# Side-chain replacements in an antibody Fv modelled against a Nocardia excisionase family protein

The target, an excisionase family DNA-binding protein from Nocardia: MTTNADDAMRRLITEPTVSVEDTARLLGIGRSTVYAAVKSGEMPSIRVRSRVRIPSNWVRHMLLLGGDLELSVIE

The starting heavy and light chains, each numbered sequentially: VH: EVQLLESGGGLVQPGGSLRLSCAASGFTLSRYIMAWVRQAPGKGLEWVSRILPRPNFTHYADSVKGRFTISRDNSKNTLYLQMNSLRAEDTAVYYCAGPGFNYDPSTGRWRPVQLGHWGQGTLVTVSS VL: DIQMTQSPSSLSASVGDRVTITCRASQSVSSYLAWYQQKPGKAPKLLIYKASNLFTGVPSRFSGSGSGTEFSLTISGLQPDDFATYYCQQLLSLPHTFGQGTKVEIK

Predicted starting complex, target first:
Amino acid sequence: MTTNADDAMRRLITEPTVSVEDTARLLGIGRSTVYAAVKSGEMPSIRVRSRVRIPSNWVRHMLLLGGDLELSVIE
Amino acid sequence: EVQLLESGGGLVQPGGSLRLSCAASGFTLSRYIMAWVRQAPGKGLEWVSRILPRPNFTHYADSVKGRFTISRDNSKNTLYLQMNSLRAEDTAVYYCAGPGFNYDPSTGRWRPVQLGHWGQGTLVTVSS
Amino acid sequence: DIQMTQSPSSLSASVGDRVTITCRASQSVSSYLAWYQQKPGKAPKLLIYKASNLFTGVPSRFSGSGSGTEFSLTISGLQPDDFATYYCQQLLSLPHTFGQGTKVEIK
Repeated sequence: MTTNADDAMRRLITEPTVSVEDTARLLGIGRSTVYAAVKSGEMPSIRVRSRVRIPSNWVRHMLLLGGDLELSVIE
Repeated sequence: EVQLLESGGGLVQPGGSLRLSCAASGFTLSRYIMAWVRQAPGKGLEWVSRILPRPNFTHYADSVKGRFTISRDNSKNTLYLQMNSLRAEDTAVYYCAGPGFNYDPSTGRWRPVQLGHWGQGTLVTVSS
Repeated sequence: DIQMTQSPSSLSASVGDRVTITCRASQSVSSYLAWYQQKPGKAPKLLIYKASNLFTGVPSRFSGSGSGTEFSLTISGLQPDDFATYYCQQLLSLPHTFGQGTKVEIK
């Protein structure tokens, strides 16, 4: 039942989107906070049928894990 | 260059309050994870708190939850730690920590790494 | 909370020695582990991130290895500048706990 931090991180690295539950676990916030951030536009999302999914590259960027995005902060 | 400069430490009685500041330069503080880490005299490092960039989410060690508040002021590029209801066990050097920037030769780009740059710390002493 | 236990707590070594410090996690942290060096009165400095990646500017005599629950920091050819306390930290799950530290002293 409970997905441990390893499983959530593995899905974050390997899949293009992650669930609200995984996002909450990875960022250390509540599920209701994730939904609120999606509603407000502070967090990107896509819908797959009726489910809300969060782009994995956005979550990776927030956690400084690399991925497809590059930050140009040193010039 | 990246710099983090803590201030606001001092001597305070139990039950008192202090606000620590961490002024950042060389990067936009609001774009990165920032953290506070403390070290009691003669002891090891203890993670205290972090704040995510966007959205603005905060997390705390159980030992400080409800008493400490991490925040930032983007217009001043400054991180804060408001410490209330201080106890003797909160006596420590408090470090502000943020992104370190690592060169990746395979891509030719600089990439942020969590807690790669630390300030020099500010001492908080809680004593009667 | 994930507990991080370093071994040994302290060691004495001579310049030129090869030194290995271990860090064990109470549950898997995958590869999300960092190593820091700290000298007395100074802030910690990042050495290794993501278990085995050398941070920019860190001498190549430092190396990290491991995944899951067991990790090592190795210093090949210890130098006078390397006498310090070393900490591991897991960054997989909150709270991002540190090991208790390993003090490397001159023999």

Every structure and binding outcome described here is computed, not measured.

## 1. Light Ser28Phe

Light Ser28Phe ranks lower than the starting design, which serves as the baseline and stays in place. Ser28, in CDR-L1, forms a hydrogen bond with target Asp6, whereas the Phe variant cannot be placed reliably on the target. A rigid aromatic ring may fit poorly beside this acidic residue and offer nothing in exchange for the hydroxyl.

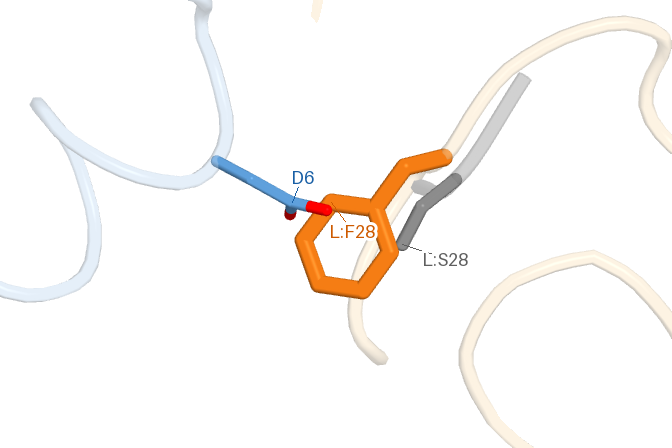
Light Ser28Phe near target Asp6, laid onto the earlier design's pose, with the old side chain gray, the new one orange and target residues blue. The close-ups each come from a single predicted structure, whose polar contacts are dashed; the text counts only contacts that most of the models share.

## 2. Light Leu92Met

With light Leu92Met, computed binding goes down sharply, and the baseline keeps Leu. This CDR-L3 residue rests against Ala5, Asp6 and Met9 on a helix near the target's N-terminus. The Met variant has no dependable binding geometry. Since both side chains are hydrophobic, the branched shape of Leu probably matters here.

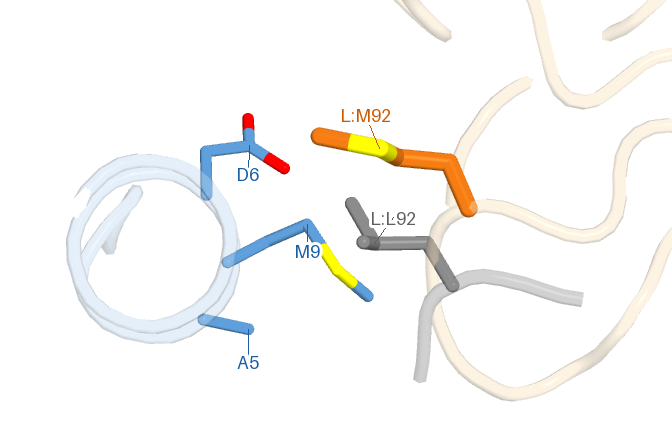
Light Leu92Met with target Ala5, Asp6 and Met9.

## 3. Heavy Phe57Ile

Heavy Phe57Ile is predicted to weaken binding and is not retained. In CDR-H2, Phe57 lies against target Ile29, Thr33 and Met43, a largely nonpolar patch. The position of the Ile variant on the target is uncertain, so its contacts cannot be compared. A shorter side chain that branches near the backbone may be unable to cover the same surface.

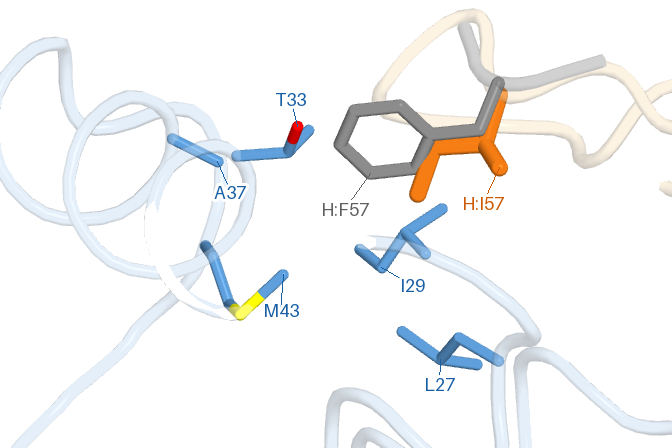
Heavy Phe57Ile with target Leu27, Ile29, Thr33, Ala37 and Met43.

## 4. Light Leu92Gly

Predicted affinity is much lower with light Leu92Gly, leaving the baseline unchanged. Gly removes the side chain that meets target Ala5, Asp6 and Met9, and the modelled complex becomes unreliable. Together with the Met result, this suggests that the site needs nonpolar bulk of a particular shape.

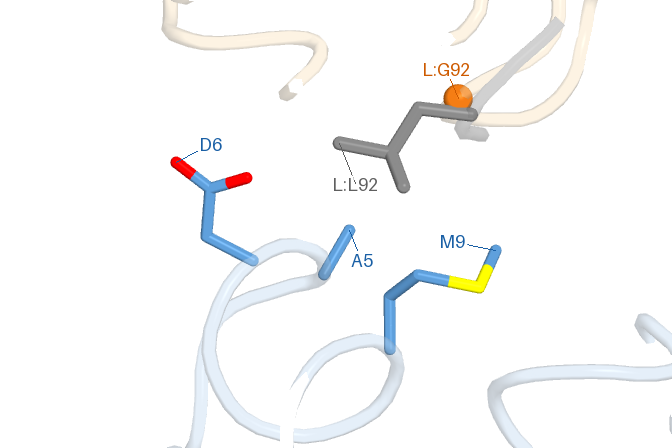
Light Leu92Gly, laid onto the earlier design's pose, with target Ala5, Asp6 and Met9.

## 5. Light Ser30Leu

Light Ser30Leu ranks about level with the baseline, which keeps Ser. In CDR-L1, Ser30 only grazes target Asp6, while Leu makes fuller contact with Asp6 and Met9. Heavy Arg111 also gains a hydrogen bond to the backbone of target Gly67. However, light Leu92 loses its contacts with target Ala5 and Asp6, so the gains and losses may cancel.

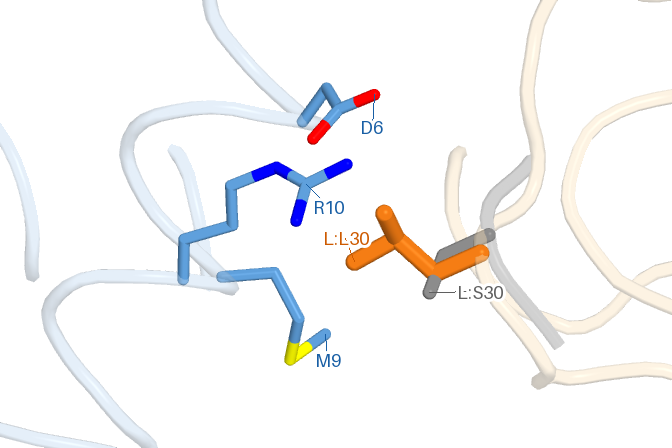
Light Ser30Leu with target Asp6, Met9 and Arg10.

## 6. Heavy Phe57Met

Heavy Phe57Met is predicted to impair binding severely, and Phe stays. The ring's contacts with target Ile29, Thr33 and Met43 give way to a model with no trustworthy arrangement of the partners. Neither flexible Met nor branched Ile substitutes for Phe, which suggests that this patch prefers a broad, flat ring.

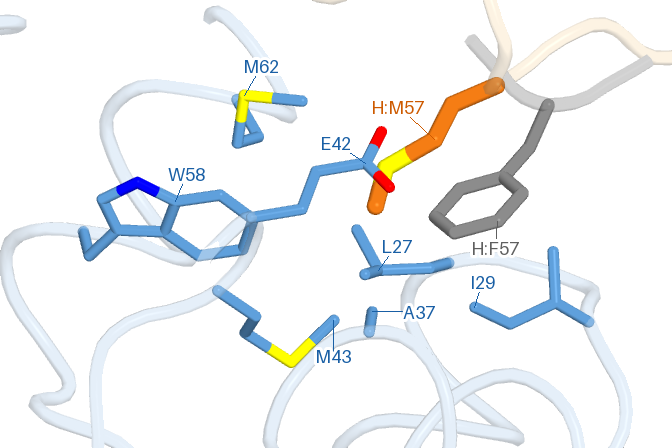
Heavy Phe57Met with target Leu27, Ile29, Ala37, Glu42, Met43, Trp58 and Met62.

## 7. Light Tyr32Ile

Computed binding goes up with light Tyr32Ile, and this design becomes the baseline. Tyr32, in CDR-L1, touches target Met9 and Leu65, while Ile keeps only the Met9 contact. The contacts alone therefore do not explain the gain. One possibility is that a compact aliphatic side chain sits more easily against this hydrophobic surface than a large ring with a polar tip.

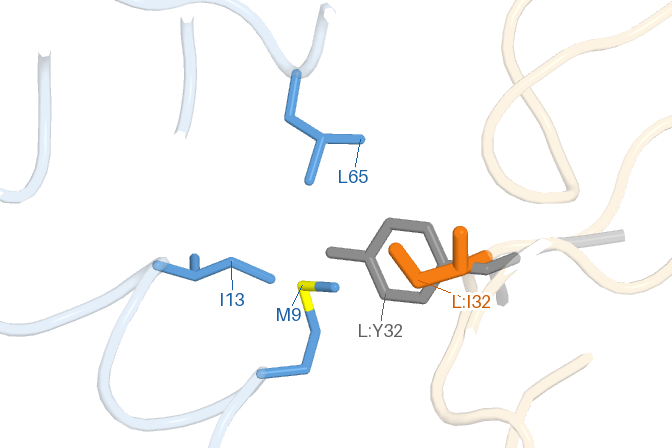
Light Tyr32Ile with target Met9, Ile13 and Leu65.

## 8. Light Ser28Met

Light Ser28Met is predicted to strengthen binding and joins light Ile32 in the baseline. Ser's hydrogen bond to target Asp6 is exchanged for side-chain packing against Met1, Thr2 and Asp6. Nearby, light Ser30 gains hydrogen bonds to Asp6 through its backbone and side chain, along with contact with target Met9.

The hydroxyl at position 28 thus appears dispensable. Flexible Met may follow the target's N-terminus in a way that rigid Phe cannot, although Phe was tested before light Ile32 was present.

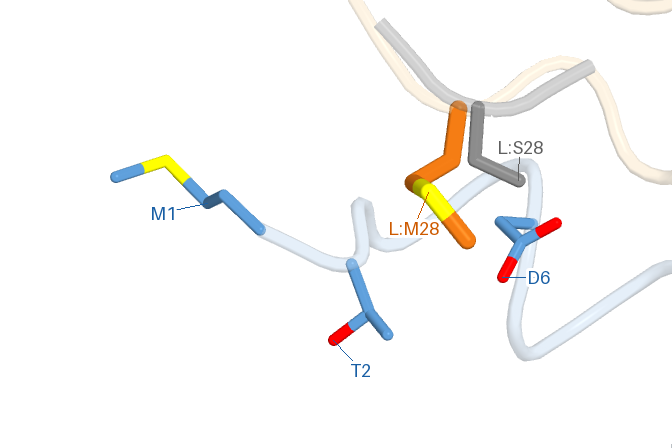
Light Ser28Met with target Met1, Thr2 and Asp6.

## 9. Light Ile32Tyr

Light Ile32Tyr, which restores the original residue alongside light Met28, ranks far lower, so the baseline keeps Ile. Both side chains touch target Met9, but with Tyr the binder shifts on the target. Light Ser30 loses its backbone hydrogen bond to Asp6 and its contact with Met9, while heavy Pro55 gains contact with target Trp58. The larger ring probably keeps CDR-L1 from settling against the helix, in agreement with design 7.

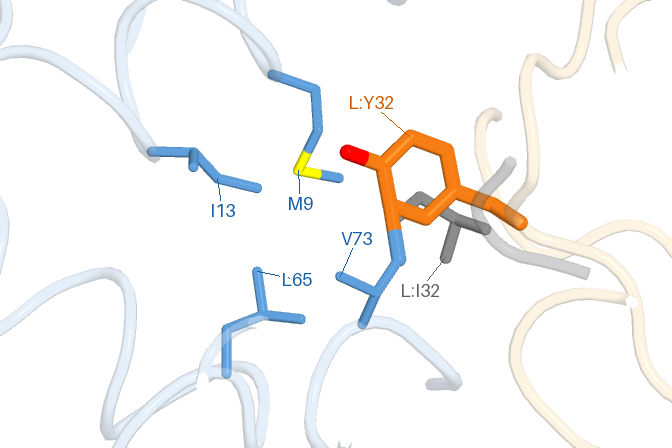
Light Ile32Tyr with target Met9, Ile13, Leu65 and Val73.

## 10. Light Val29Tyr

With light Val29Tyr, predicted affinity is far lower, and the replacement is dropped. Val29 makes only marginal contact with target Asp6, yet the Tyr variant yields no well-defined complex. This CDR-L1 position commonly points inward and supports the loop, so a large ring could displace its neighbours, light Met28 and Ser30, from the target.

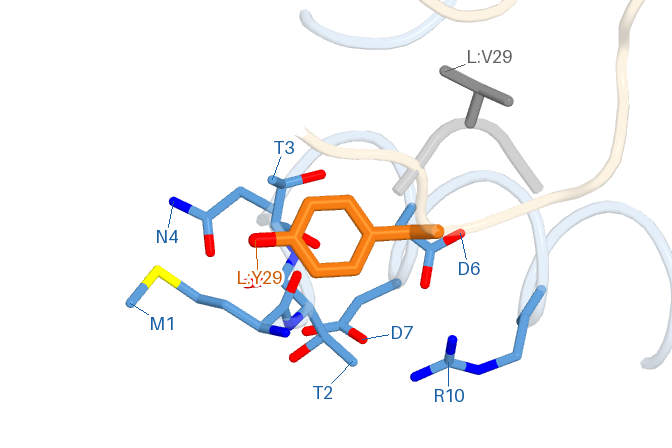
Light Val29Tyr, laid onto the earlier design's pose, with target Met1, Thr2, Thr3, Asn4, Asp6, Asp7 and Arg10.

## 11. Heavy Pro53Leu

Heavy Pro53Leu sends computed binding steeply down, and the baseline retains Pro. Both residues touch target Met62 from CDR-H2, and the variant even adds a hydrogen bond between light Lys50 and the backbone of target Leu65. These contacts do not account for the drop. Pro restricts backbone rotation and may be needed to hold the loop's shape.

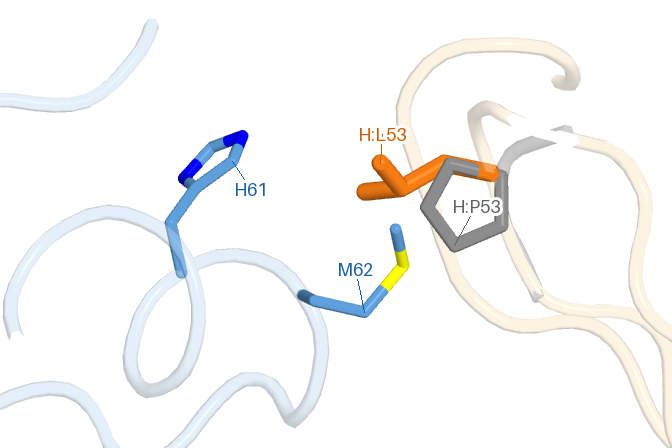
Heavy Pro53Leu with target His61 and Met62.

## 12. Heavy Trp110Asp

Heavy Trp110Asp leaves predicted affinity essentially unchanged and is not carried forward. Trp110, in CDR-H3, lies against Ile74 in the target's C-terminal tail, whereas Asp has no persistent contact with the target. That a small acid can stand in for a large aromatic residue suggests that this tail contact contributes little.

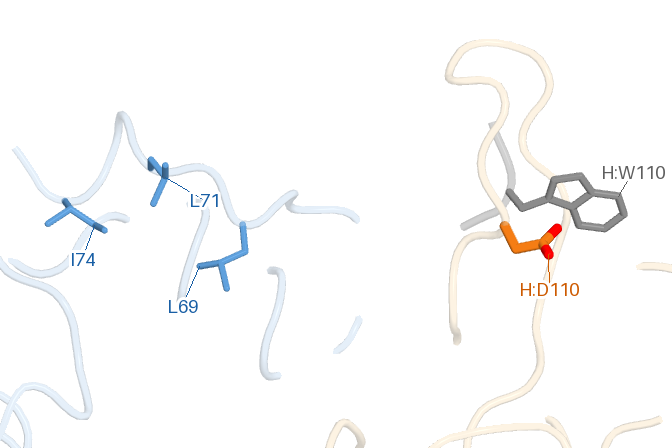
Heavy Trp110Asp with target Leu69, Leu71 and Ile74.

## 13. Heavy Ile33Leu

Heavy Ile33Leu is predicted to improve binding and enters the baseline alongside light Met28 and Ile32. In CDR-H1, Ile33 touches target Leu63, while Leu reaches both Leu63 and Leu64. Other contacts form around it: the heavy Arg31 backbone hydrogen-bonds to target His61, heavy Tyr32 meets the same His, and heavy Pro99 meets Leu64.

Leu has the same volume as Ile but branches farther from the backbone. This difference plausibly lets the heavy chain fit more closely around the end of the target helix.

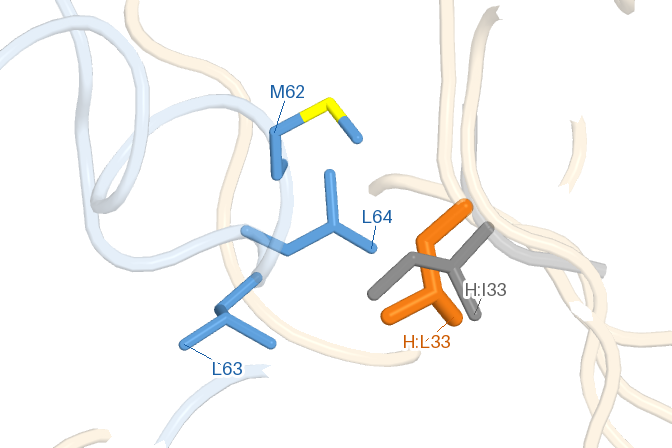
Heavy Ile33Leu with target Met62, Leu63 and Leu64.

## 14. Heavy Ser30Asp

Computed binding holds about steady with heavy Ser30Asp, and the baseline is unchanged. Neither residue engages the target consistently from this CDR-H1 position, which may be why the charge is tolerated. Elsewhere, the backbone hydrogen bonds from heavy Pro112 to target Gly66 and from heavy Gln114 to target Leu64 disappear, as does light Lys50's contact with target Leu65. These losses carry no evident cost.

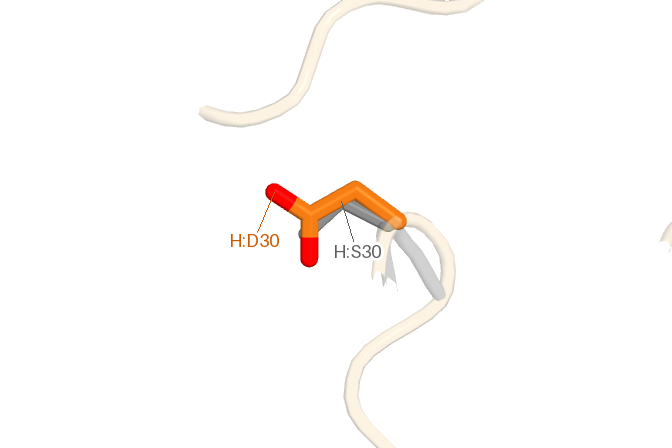
Heavy Ser30Asp, with no target residue close enough to be drawn.

## 15. Heavy Phe57Ile

On the current baseline, heavy Phe57Ile again ranks lower and is set aside. This time the contacts can be compared: Ile still touches target Ile29 but no longer reaches Thr33 or Met43. Heavy Leu52 also loses contact with target Met62, and light Lys50 with target Leu65. The result supports the inference that the Phe ring spans the patch and helps seat the rest of CDR-H2.

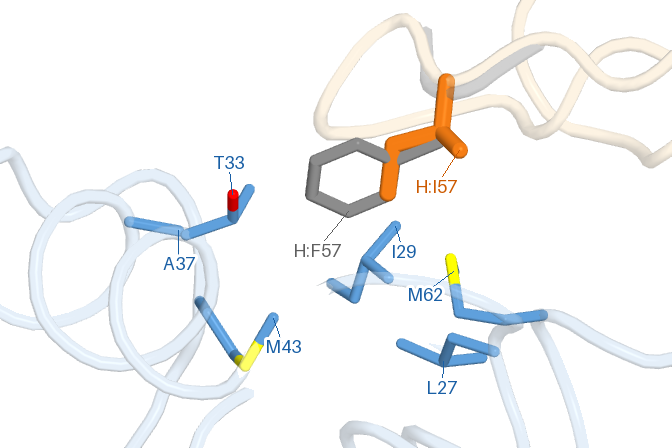
Heavy Phe57Ile with target Leu27, Ile29, Thr33, Ala37, Met43 and Met62.

## 16. Light Gln27Tyr

Light Gln27Tyr makes no appreciable difference to predicted affinity, so Gln remains. Gln27 has no lasting contact with the target, while Tyr reaches from CDR-L1 to target Met1 and Thr3. Chain ends are often mobile, and covering more of this one may add little stability.

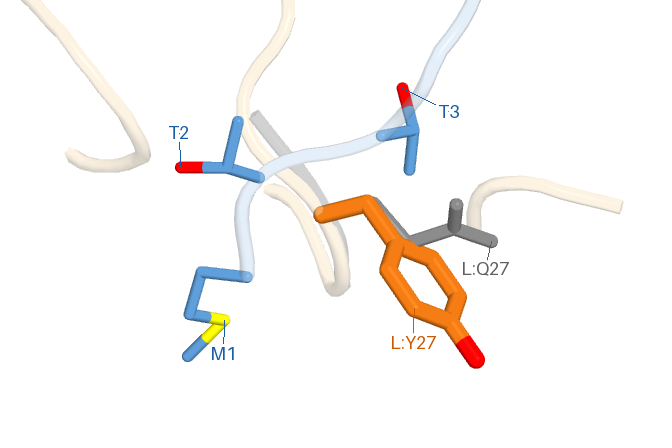
Light Gln27Tyr with target Met1, Thr2 and Thr3.

## 17. Heavy Phe101Lys

Heavy Phe101Lys ranks about the same as the baseline and is not adopted. This CDR-H3 residue touches target Ile74 in the starting design, but here neither Phe nor Lys holds a stable contact. The backbone hydrogen bonds of heavy Pro112 and Gln114 to target Gly66 and Leu64 are lost, again without a clear penalty. Position 101 appears peripheral to the interface.

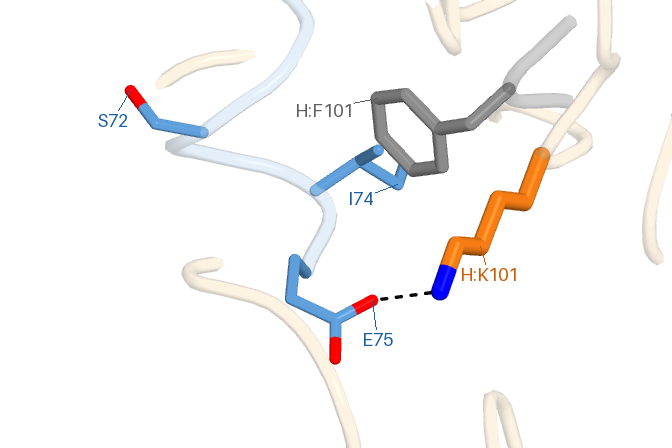
Heavy Phe101Lys with target Ser72, Ile74 and Glu75.

## 18. Heavy Pro53His

Heavy Pro53His is predicted to weaken binding greatly, and Pro is kept. His preserves the contact with target Met62, while light Lys50 loses its contact with target Leu65. That loss is an unlikely explanation, since it also occurs in design 14 without effect. The large penalties for both Leu and His point instead to a need for Pro's compact ring or constrained backbone.

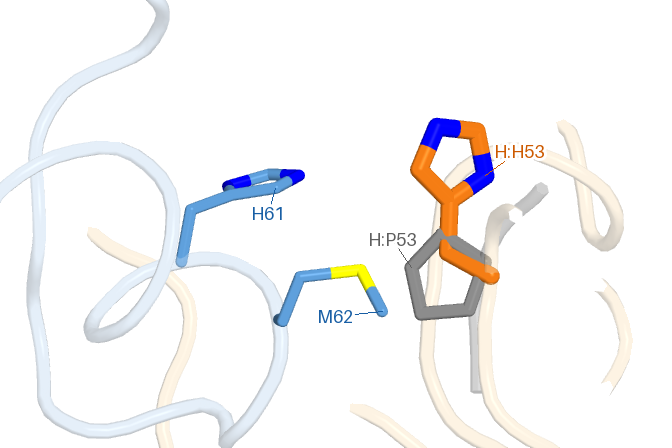
Heavy Pro53His with target His61 and Met62.

## The final design

The best design carries light Tyr32Ile, light Ser28Met and heavy Ile33Leu. It ranks far higher than the starting design, and its interface is predicted with confidence.

Its sequences: VH: EVQLLESGGGLVQPGGSLRLSCAASGFTLSRYLMAWVRQAPGKGLEWVSRILPRPNFTHYADSVKGRFTISRDNSKNTLYLQMNSLRAEDTAVYYCAGPGFNYDPSTGRWRPVQLGHWGQGTLVTVSS VL: DIQMTQSPSSLSASVGDRVTITCRASQMVSSILAWYQQKPGKAPKLLIYKASNLFTGVPSRFSGSGSGTEFSLTISGLQPDDFATYYCQQLLSLPHTFGQGTKVEIK

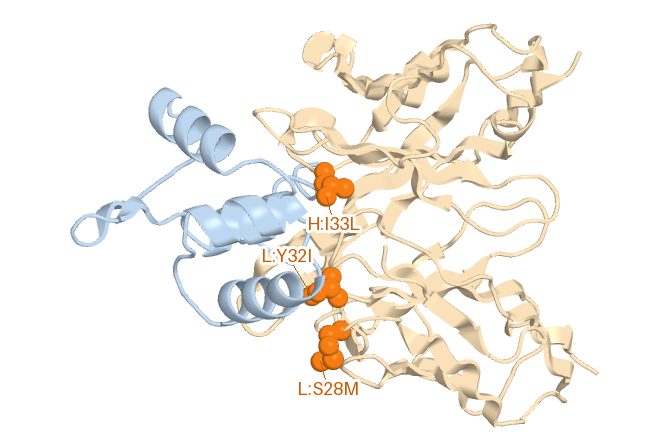
The whole final complex, with the target pale blue, the binder pale orange and the side chains that differ from the start as orange spheres.

## What the predictions favor

On the target's N-terminal helix, around Ala5, Asp6 and Met9, the predictions favor well-shaped aliphatic side chains: flexible Met at light 28, compact Ile at light 32 and branched Leu at light 92. Light Ser30 supplies hydrogen bonds to Asp6. They disfavor Phe at light 28, Tyr at light 29 or 32, and Met or Gly at light 92.

Along target His61 to Leu64, they favor Leu over Ile at heavy 33 and Pro over Leu or His at heavy 53. The patch formed by target Ile29, Thr33 and Met43 is best served by the Phe ring at heavy 57, where Ile and Met should be avoided. Heavy Arg50 and His59 hydrogen-bond to the target backbone around Leu27, and heavy Arg111 forms a salt bridge with target Asp68, although no replacement tests their importance.

Heavy 30, 101 and 110 tolerate the charged residues tried, and added contact from light 27 or 30 brings no predicted benefit. Overall, the predictions favor a close shape match at the target's hydrophobic patches over extra bulk or extra contacts at its termini.